Variants of an antibody Fv against a (2Fe-2S)-binding protein

Target, a (2Fe-2S)-binding protein from Pseudomonadota: MPIVTFHKNGQTYRDEVAPKSNLVVRAGIKAYPYPHLQYQCGMGKCATCATRVLSGAEHLPPPNWKEKKQLGERLDQGWRLTCQLWIEHDIELQQD

Starting Fv, numbered sequentially along each chain: VH: QITLKESGPTLVKPTQTLTLTCTFSGFSLDESDVWASWIRQPPGKALEWLASIFPNDDKLYNPSLKSRLTVTKDTSKNQVVLTMTNMDPVDTATYYCARIHISLLDYWGQGTLVTVSS VL: DIQMTQSPSSLSTSVGDRVTITCRASQDIHSDVAWYQQKPGKAPKLLIYDATSLYSGVASRFSGSGSGTDFTFTISSLQPEDVATYFCQQSLLFRMTFGQGTKLEIK

Modelled complex:
Amino acid sequence: MPIVTFHKNGQTYRDEVAPKSNLVVRAGIKAYPYPHLQYQCGMGKCATCATRVLSGAEHLPPPNWKEKKQLGERLDQGWRLTCQLWIEHDIELQQD
Amino acid sequence: QITLKESGPTLVKPTQTLTLTCTFSGFSLDESDVWASWIRQPPGKALEWLASIFPNDDKLYNPSLKSRLTVTKDTSKNQVVLTMTNMDPVDTATYYCARIHISLLDYWGQGTLVTVSS
Amino acid sequence: DIQMTQSPSSLSTSVGDRVTITCRASQDIHSDVAWYQQKPGKAPKLLIYDATSLYSGVASRFSGSGSGTDFTFTISSLQPEDVATYFCQQSLLFRMTFGQGTKLEIK
């Protein structure tokens, strides 16, 4: 069970999620990381769900074309669209 | 070749429970970025989303129908199953399953017409 | 619950004509609009996604535009094989709603 560590507004939240979990889908059904993760579209059409990956990025696939479109150079700074991530390993995310 | 096929009864009596199965070929439901939805279309009317099931087995339901719907997944059979309780003639529709990849409904089944009548 | 209001309900026009179909969302959905073609007895086929992007293998005469709440689908020059029902779709927050469709016929 992957452990997701989520930093928001000076607070740290941590829980286990099932393998292949999407945190925006989970927030939509009021599961962890609800209510702390901010998101809007859920479909890679905006950057509201963007988080900076502090650890675990080596386990993520390369950014998809929606992430490239919305994030641009922020990808080089470790940002990903959380609605596009299907988590299979421990990961640490920050959203400010 | 990616295909989806709906199967189940074509005639259901009012109050009965409908069970439909979608069988996927050409890809695996175990893929982490692929999920499935059920969508119906009453004759001559708009498409209506019913339910979705995600890779980790999380589920979303149309709020207006949530109390009547259950969606499940059997990855060993590469199947998704929809159950809809208390069927009524207004539920007569063509029922589709569809695949979502990178947030796109890119493949649909051919649909199965379910008629609800006495 | 996001409503998609599509116009017109039906359209009859000639081969070679420009066809325009519109969808209006009940709230801001950014660019989260897809357009589908559905021929009688067949499953829908994706044509346009993300409001403006042409899906792979789709003819270049199809196009989409718009953002926010107002979206337009265009066939630049109608062909005989384009007889179908066309509809828009949004999926903001994974909850899909569809326009009621536009039945396109050739006169």

All structures and binding outcomes here are predicted by computation, not measured.

1. In this model, heavy-chain N56E appears to leave the binder far worse at binding the target. Asn56, in CDR-H2, rests against target Lys20 and Ser21 and hydrogen-bonds to the serine. With glutamate there is no reliable placement of the complex, so a poor fit for the longer, charged side chain is only an inference. The starting Fv remains the working design.

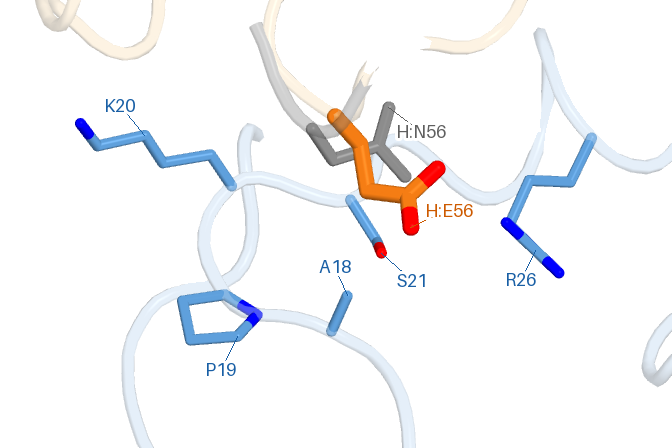
Heavy-chain N56E, with the old side chain in gray, the new one in orange, and target residues including Lys20 and Ser21 in blue. Each close-up shows one of several predicted models, with close polar atoms joined by dashes; the text counts only contacts that most of the models share.

2. Here is what light-chain L93G and F94Y do to this binder: they keep predicted affinity about the same. In CDR-L3, Gly93 gives up the leucine's packing against target Tyr39 and Gln40 but keeps the backbone hydrogen bond to Cys41. Tyr94 loses target Val24, holds Val25, Gly42 and Met43, and hydrogen-bonds to the Gly42 backbone. Elsewhere, heavy-chain Asp58 gains a salt bridge to target Arg26, while light-chain Asp50 stops packing against target Lys45. Gains and losses may cancel, and neither swap is kept.

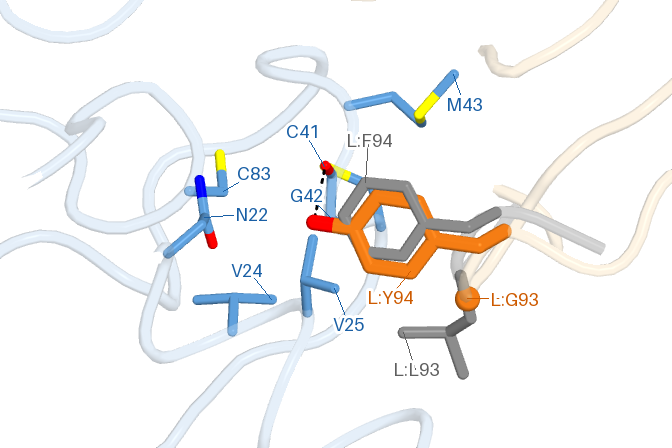
Light-chain L93G and F94Y with target Val24, Val25, Cys41, Gly42 and Met43.

3. Adding heavy-chain F54L and L104Y is predicted to make binding much weaker. Phe54, in CDR-H2, lies against target Val25 and Trp86, whereas Leu104, in CDR-H3, only grazes target Lys66. The candidate cannot be placed with confidence. Losing the aromatic ring beside the tryptophan could be responsible, but so could the added bulk in CDR-H3. Both swaps are dropped.

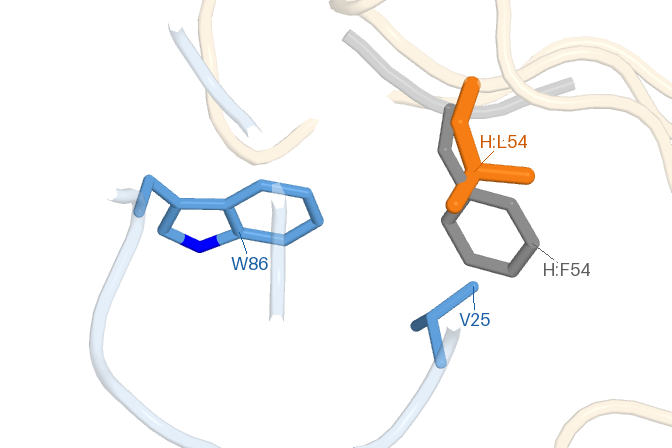
Heavy-chain F54L with target Val25 and Trp86.

4. For the heavy-chain N56S candidate, we'd expect binding to be stronger than the working design's. Ser56 still sits against target Ser21, though without the asparagine's hydrogen bond or its contact with target Lys20. Nearby, heavy-chain Asp58 gains a salt bridge to target Arg26. The smaller side chain may let CDR-H2 settle more comfortably. N56S enters the working design.

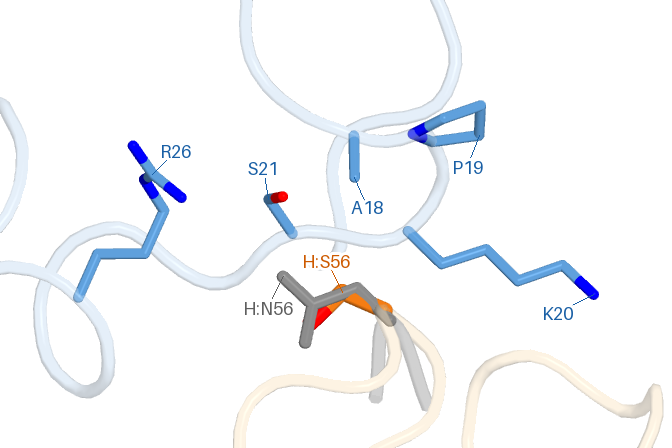
Heavy-chain N56S with target Lys20, Ser21 and Arg26.

5. The heavy-chain S56D candidate is predicted to bind the target worse. Asp56 recovers the contact with target Lys20 and the hydrogen bond to Ser21. Heavy-chain Phe54 and Leu60 also reach target Ile29, and light-chain Arg95 hydrogen-bonds to the backbone of target Gly28, but light-chain Asp50 loses its salt bridge to target Lys45. Serine has now outperformed both asparagine and aspartate, which suggests that small size matters more here than the hydrogen bond. Ser56 stays.

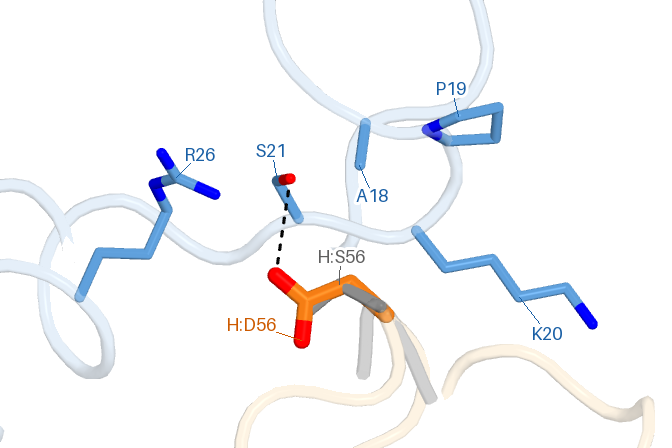
Heavy-chain S56D with target Lys20, Ser21 and Arg26.

6. The model suggests that heavy-chain S103G leaves affinity higher than before. Ser103, in CDR-H3, contacts target Met43 and hydrogen-bonds to Lys66, while glycine only brushes both. Heavy-chain Asp33 gains packing against target Trp86, and heavy-chain Asp58 loses its salt bridge to target Arg26. These contacts do not readily explain the gain, though glycine may allow a more relaxed loop backbone. S103G is carried forward.

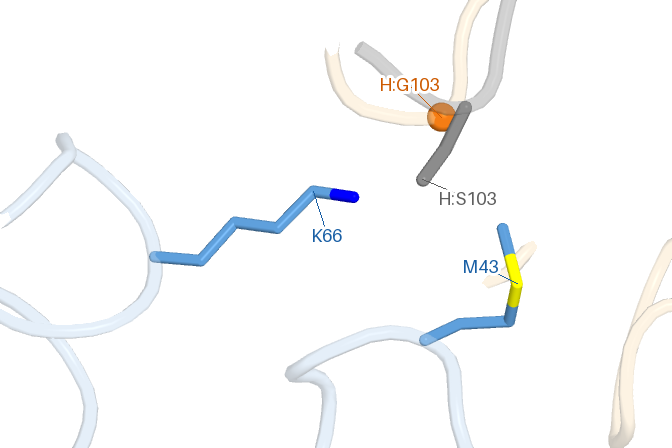
Heavy-chain S103G with target Met43 and Lys66.

7. In this model, heavy-chain D58Q appears to leave the binder far worse at binding. In the working design, Asp58 of CDR-H2 makes only glancing contact with target Ser21, Val25, Arg26 and Ile29, and the glutamine candidate yields no dependable complex. Such light contacts do not account for the loss, but the negative charge may matter near target Arg26 even without a steady salt bridge. Asp58 is retained.

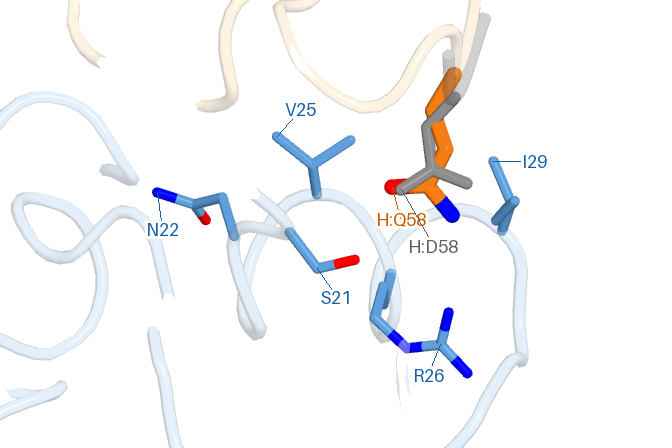
Heavy-chain D58Q with target Ser21, Val25, Arg26 and Ile29.

8. Here is what light-chain H30D and M96Y do together: they lower predicted affinity sharply. His30, in CDR-L1, lies against target Lys45, which Asp30 hardly reaches despite its complementary charge. In CDR-L3, Met96 has no lasting target contact, and Tyr96 just grazes target Met43. Light-chain Asp32 also loses its packing against that methionine. The histidine ring may offer a surface that aspartate cannot, although this candidate alone does not separate the swaps. Neither is kept.

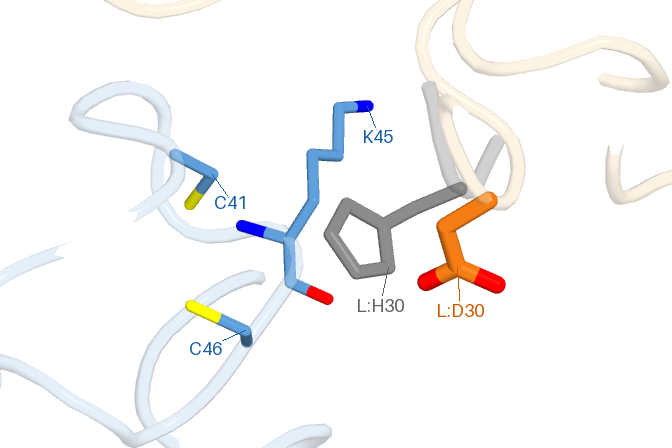
Light-chain H30D with target Cys41, Lys45 and Cys46.

9. Adding heavy-chain S56Y is expected to make binding much weaker. Ser56 fits against target Ser21, and with tyrosine the model settles on no trustworthy arrangement. A large ring probably crowds this target loop, in line with the poorer showing of every larger residue tried here. The working design keeps Ser56.

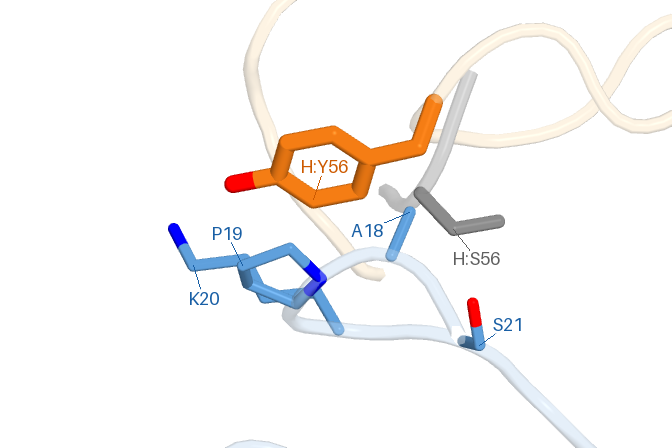
Heavy-chain S56Y with target Ala18, Pro19, Lys20 and Ser21.

10. For the candidate with heavy-chain D33S and light-chain D50T, we'd expect binding to be far weaker than the working design's. In CDR-H1, Ser33 keeps little of the aspartate's contact with target Trp86. In CDR-L2, Thr50 forfeits the salt bridges to target Lys45 and Lys69 and the packing against Trp65. Light-chain His30 trades its contact with target Lys45 for a hydrogen bond to Gln40, and light-chain Asp32 comes away from target Met43. Lost charge pairing is a plausible cause, but neither swap is tested alone. Both are set aside.

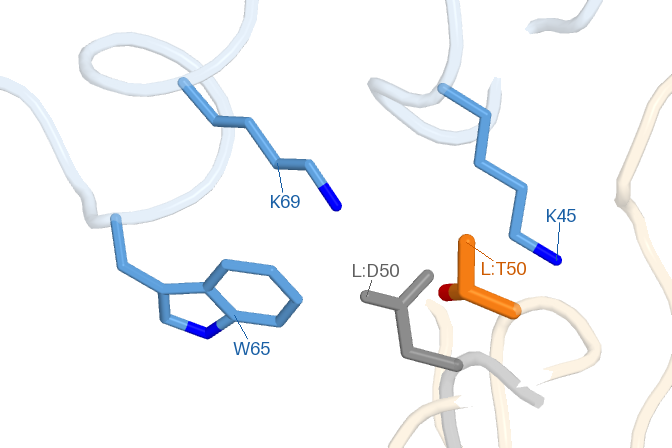
Light-chain D50T with target Lys45, Trp65 and Lys69.

11. The candidate with light-chain L92H and M96Y is predicted to bind the target better. His92, in CDR-L3, contacts target Cys41 as the leucine does, Tyr96 again brushes target Met43, and light-chain His30 gains packing against target Cys46. The credit cannot be divided between the swaps. Since M96Y also appears in candidate 8 on the same background, H30D is the likelier cause of that loss. L92H and M96Y both join the working design.

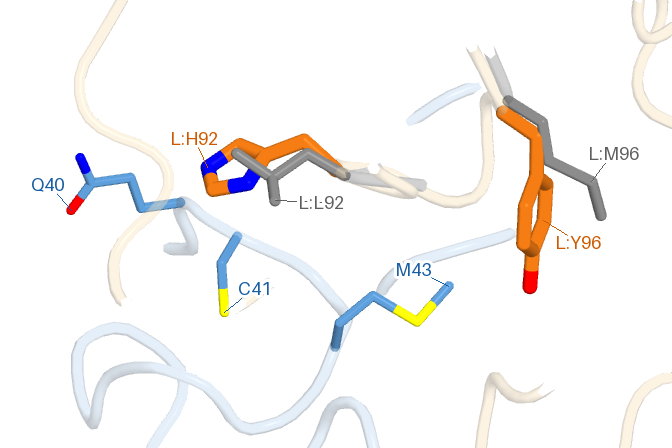
Light-chain L92H and M96Y with target Gln40, Cys41 and Met43.

12. The model suggests that heavy-chain S32A and D58W leave affinity far lower than before. Ser32, in CDR-H1, hydrogen-bonds to target Glu88, and alanine has no hydroxyl to offer. Tryptophan replaces the small, acidic Asp58 with a bulky neutral ring system near target Arg26 and Ile29. Either change could hurt, and there is no reliable complex to inspect. The working design is unchanged.

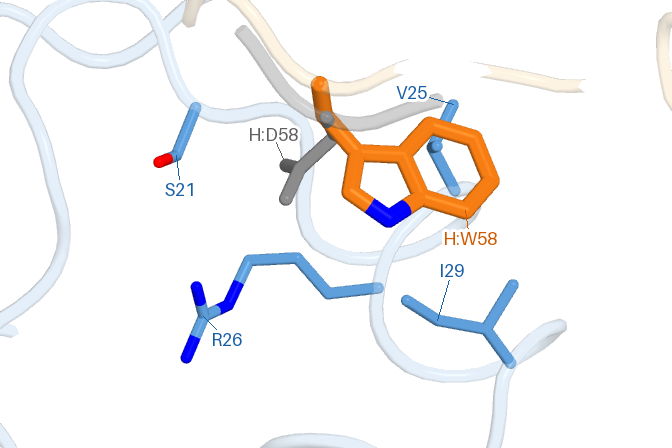
Heavy-chain D58W with target Ser21, Val25, Arg26 and Ile29.

13. In this model, heavy-chain D58Y appears to leave the binder much worse at binding. Asp58 only skims target Ser21, Val25, Arg26 and Ile29, yet replacing it again leaves the binding geometry uncertain. Glutamine, tryptophan and tyrosine are all larger than aspartate and uncharged, so the position may need small size, negative charge or both. Asp58 stays.

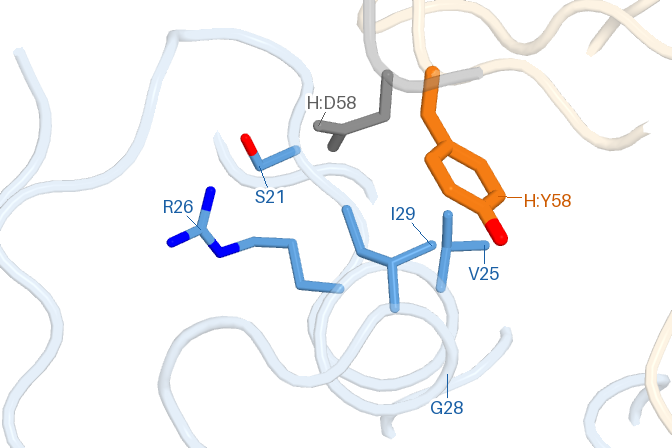
Heavy-chain D58Y with target Ser21, Val25, Arg26, Gly28 and Ile29.

14. Here is what light-chain Y49I and H92M do to this binder: they raise predicted affinity. The framework residue Tyr49 rests against target Trp65, which Ile49 scarcely reaches. Met92 maintains the contact with target Cys41, and neighbouring light-chain Leu93 gains packing against target Gln40. A flexible methionine may help CDR-L3 seat on this target loop, though either swap could supply the gain. Both are carried forward.

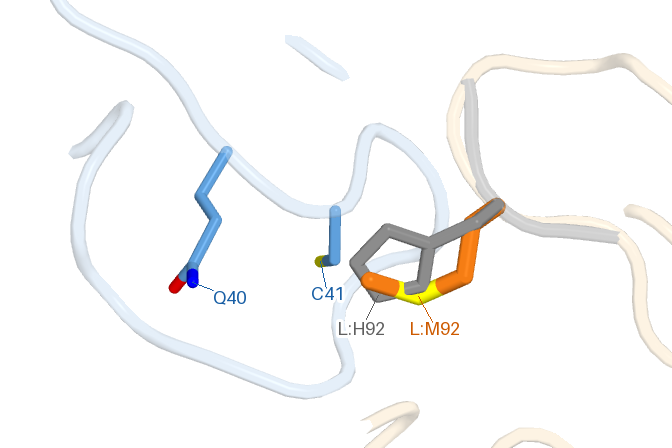
Light-chain H92M with target Gln40 and Cys41.

15. The candidate with heavy-chain F54S and light-chain D32L is predicted to bind the target far worse. Ser54 makes no steady contact where the phenylalanine covers target Val25 and Trp86. In CDR-L1, Leu32 preserves the aspartate's packing against target Met43 and Lys45. Heavy-chain Ile102 loses its packing and backbone hydrogen bond to target Lys66, and light-chain His30 leaves target Cys46. New contacts from heavy-chain Trp35, Ser56 and Leu60 to target Val25, Lys20 and Ile29, respectively, do not appear to compensate. The missing ring is a likely contributor, as in candidate 3, but is again not isolated. Neither swap is kept.

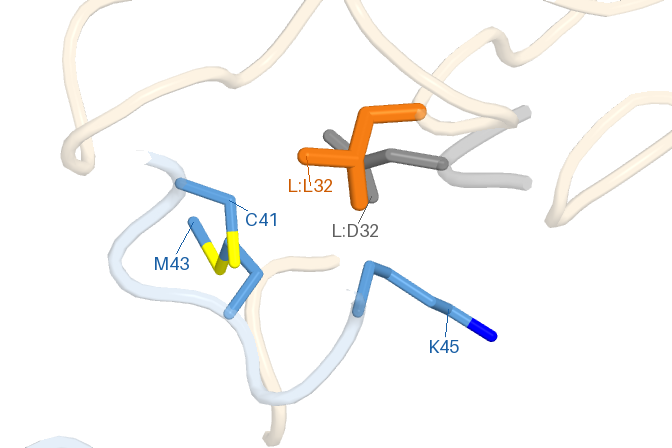
Light-chain D32L with target Cys41, Met43 and Lys45.

The best design overall is candidate 14, predicted to bind far better than the starting Fv. It differs from the start by heavy-chain N56S and S103G and light-chain Y49I, L92M and M96Y.

Final design: VH: QITLKESGPTLVKPTQTLTLTCTFSGFSLDESDVWASWIRQPPGKALEWLASIFPSDDKLYNPSLKSRLTVTKDTSKNQVVLTMTNMDPVDTATYYCARIHIGLLDYWGQGTLVTVSS VL: DIQMTQSPSSLSTSVGDRVTITCRASQDIHSDVAWYQQKPGKAPKLLIIDATSLYSGVASRFSGSGSGTDFTFTISSLQPEDVATYFCQQSMLFRYTFGQGTKLEIK

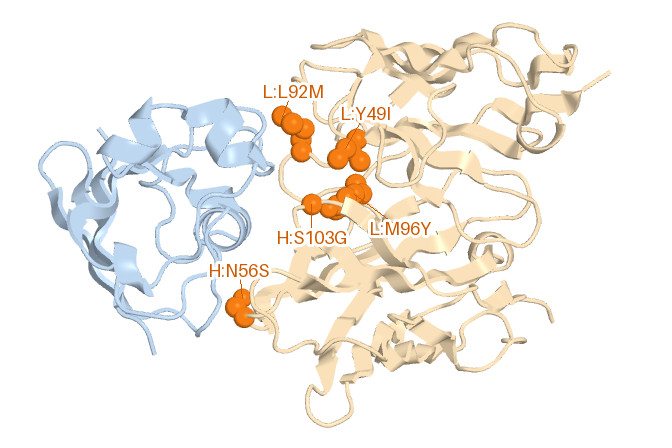
The whole final complex, with the target in pale blue, the binder in pale orange and the side chains that differ from the start as orange spheres.

On the heavy chain, the predictions favor aromatic and nonpolar packing around target Trp86, supplied by Trp35, Phe54 and Pro55, with Phe54 also covering target Val25. Hydrogen bonds add to this, from Ser32 to target Glu88 and from the backbones of Asp30 and Ile102 to target Lys20 and Lys66. Single swaps give the clearest preferences: a small, neutral serine at 56, a short, acidic aspartate at 58, and glycine over serine at 103.

On the light chain, the predictions favor a largely hydrophobic CDR-L3, with Met92, Leu93 and Phe94 along the target loop from Tyr39 to Met43 and a backbone hydrogen bond from position 93 to target Cys41. Glycine at 93 with tyrosine at 94 is tolerated. Light-chain His30 and Asp32 lie against target Lys45, while an acidic side chain at 50 pairs with target Lys45 and Lys69. Light-chain Ile49, Met92 and Tyr96 come from paired swaps, so their individual worth is uncertain.

The predictions argue against larger side chains at heavy-chain 56 and against larger, neutral ones at heavy-chain 58. Less directly, they argue against removing the ring of heavy-chain Phe54 or light-chain His30, or the charge of light-chain Asp50. They also caution against choosing a residue for its hydrogen bond alone: at heavy-chain 56 and 103, modelled binding is better with the smaller residue that gives that bond up.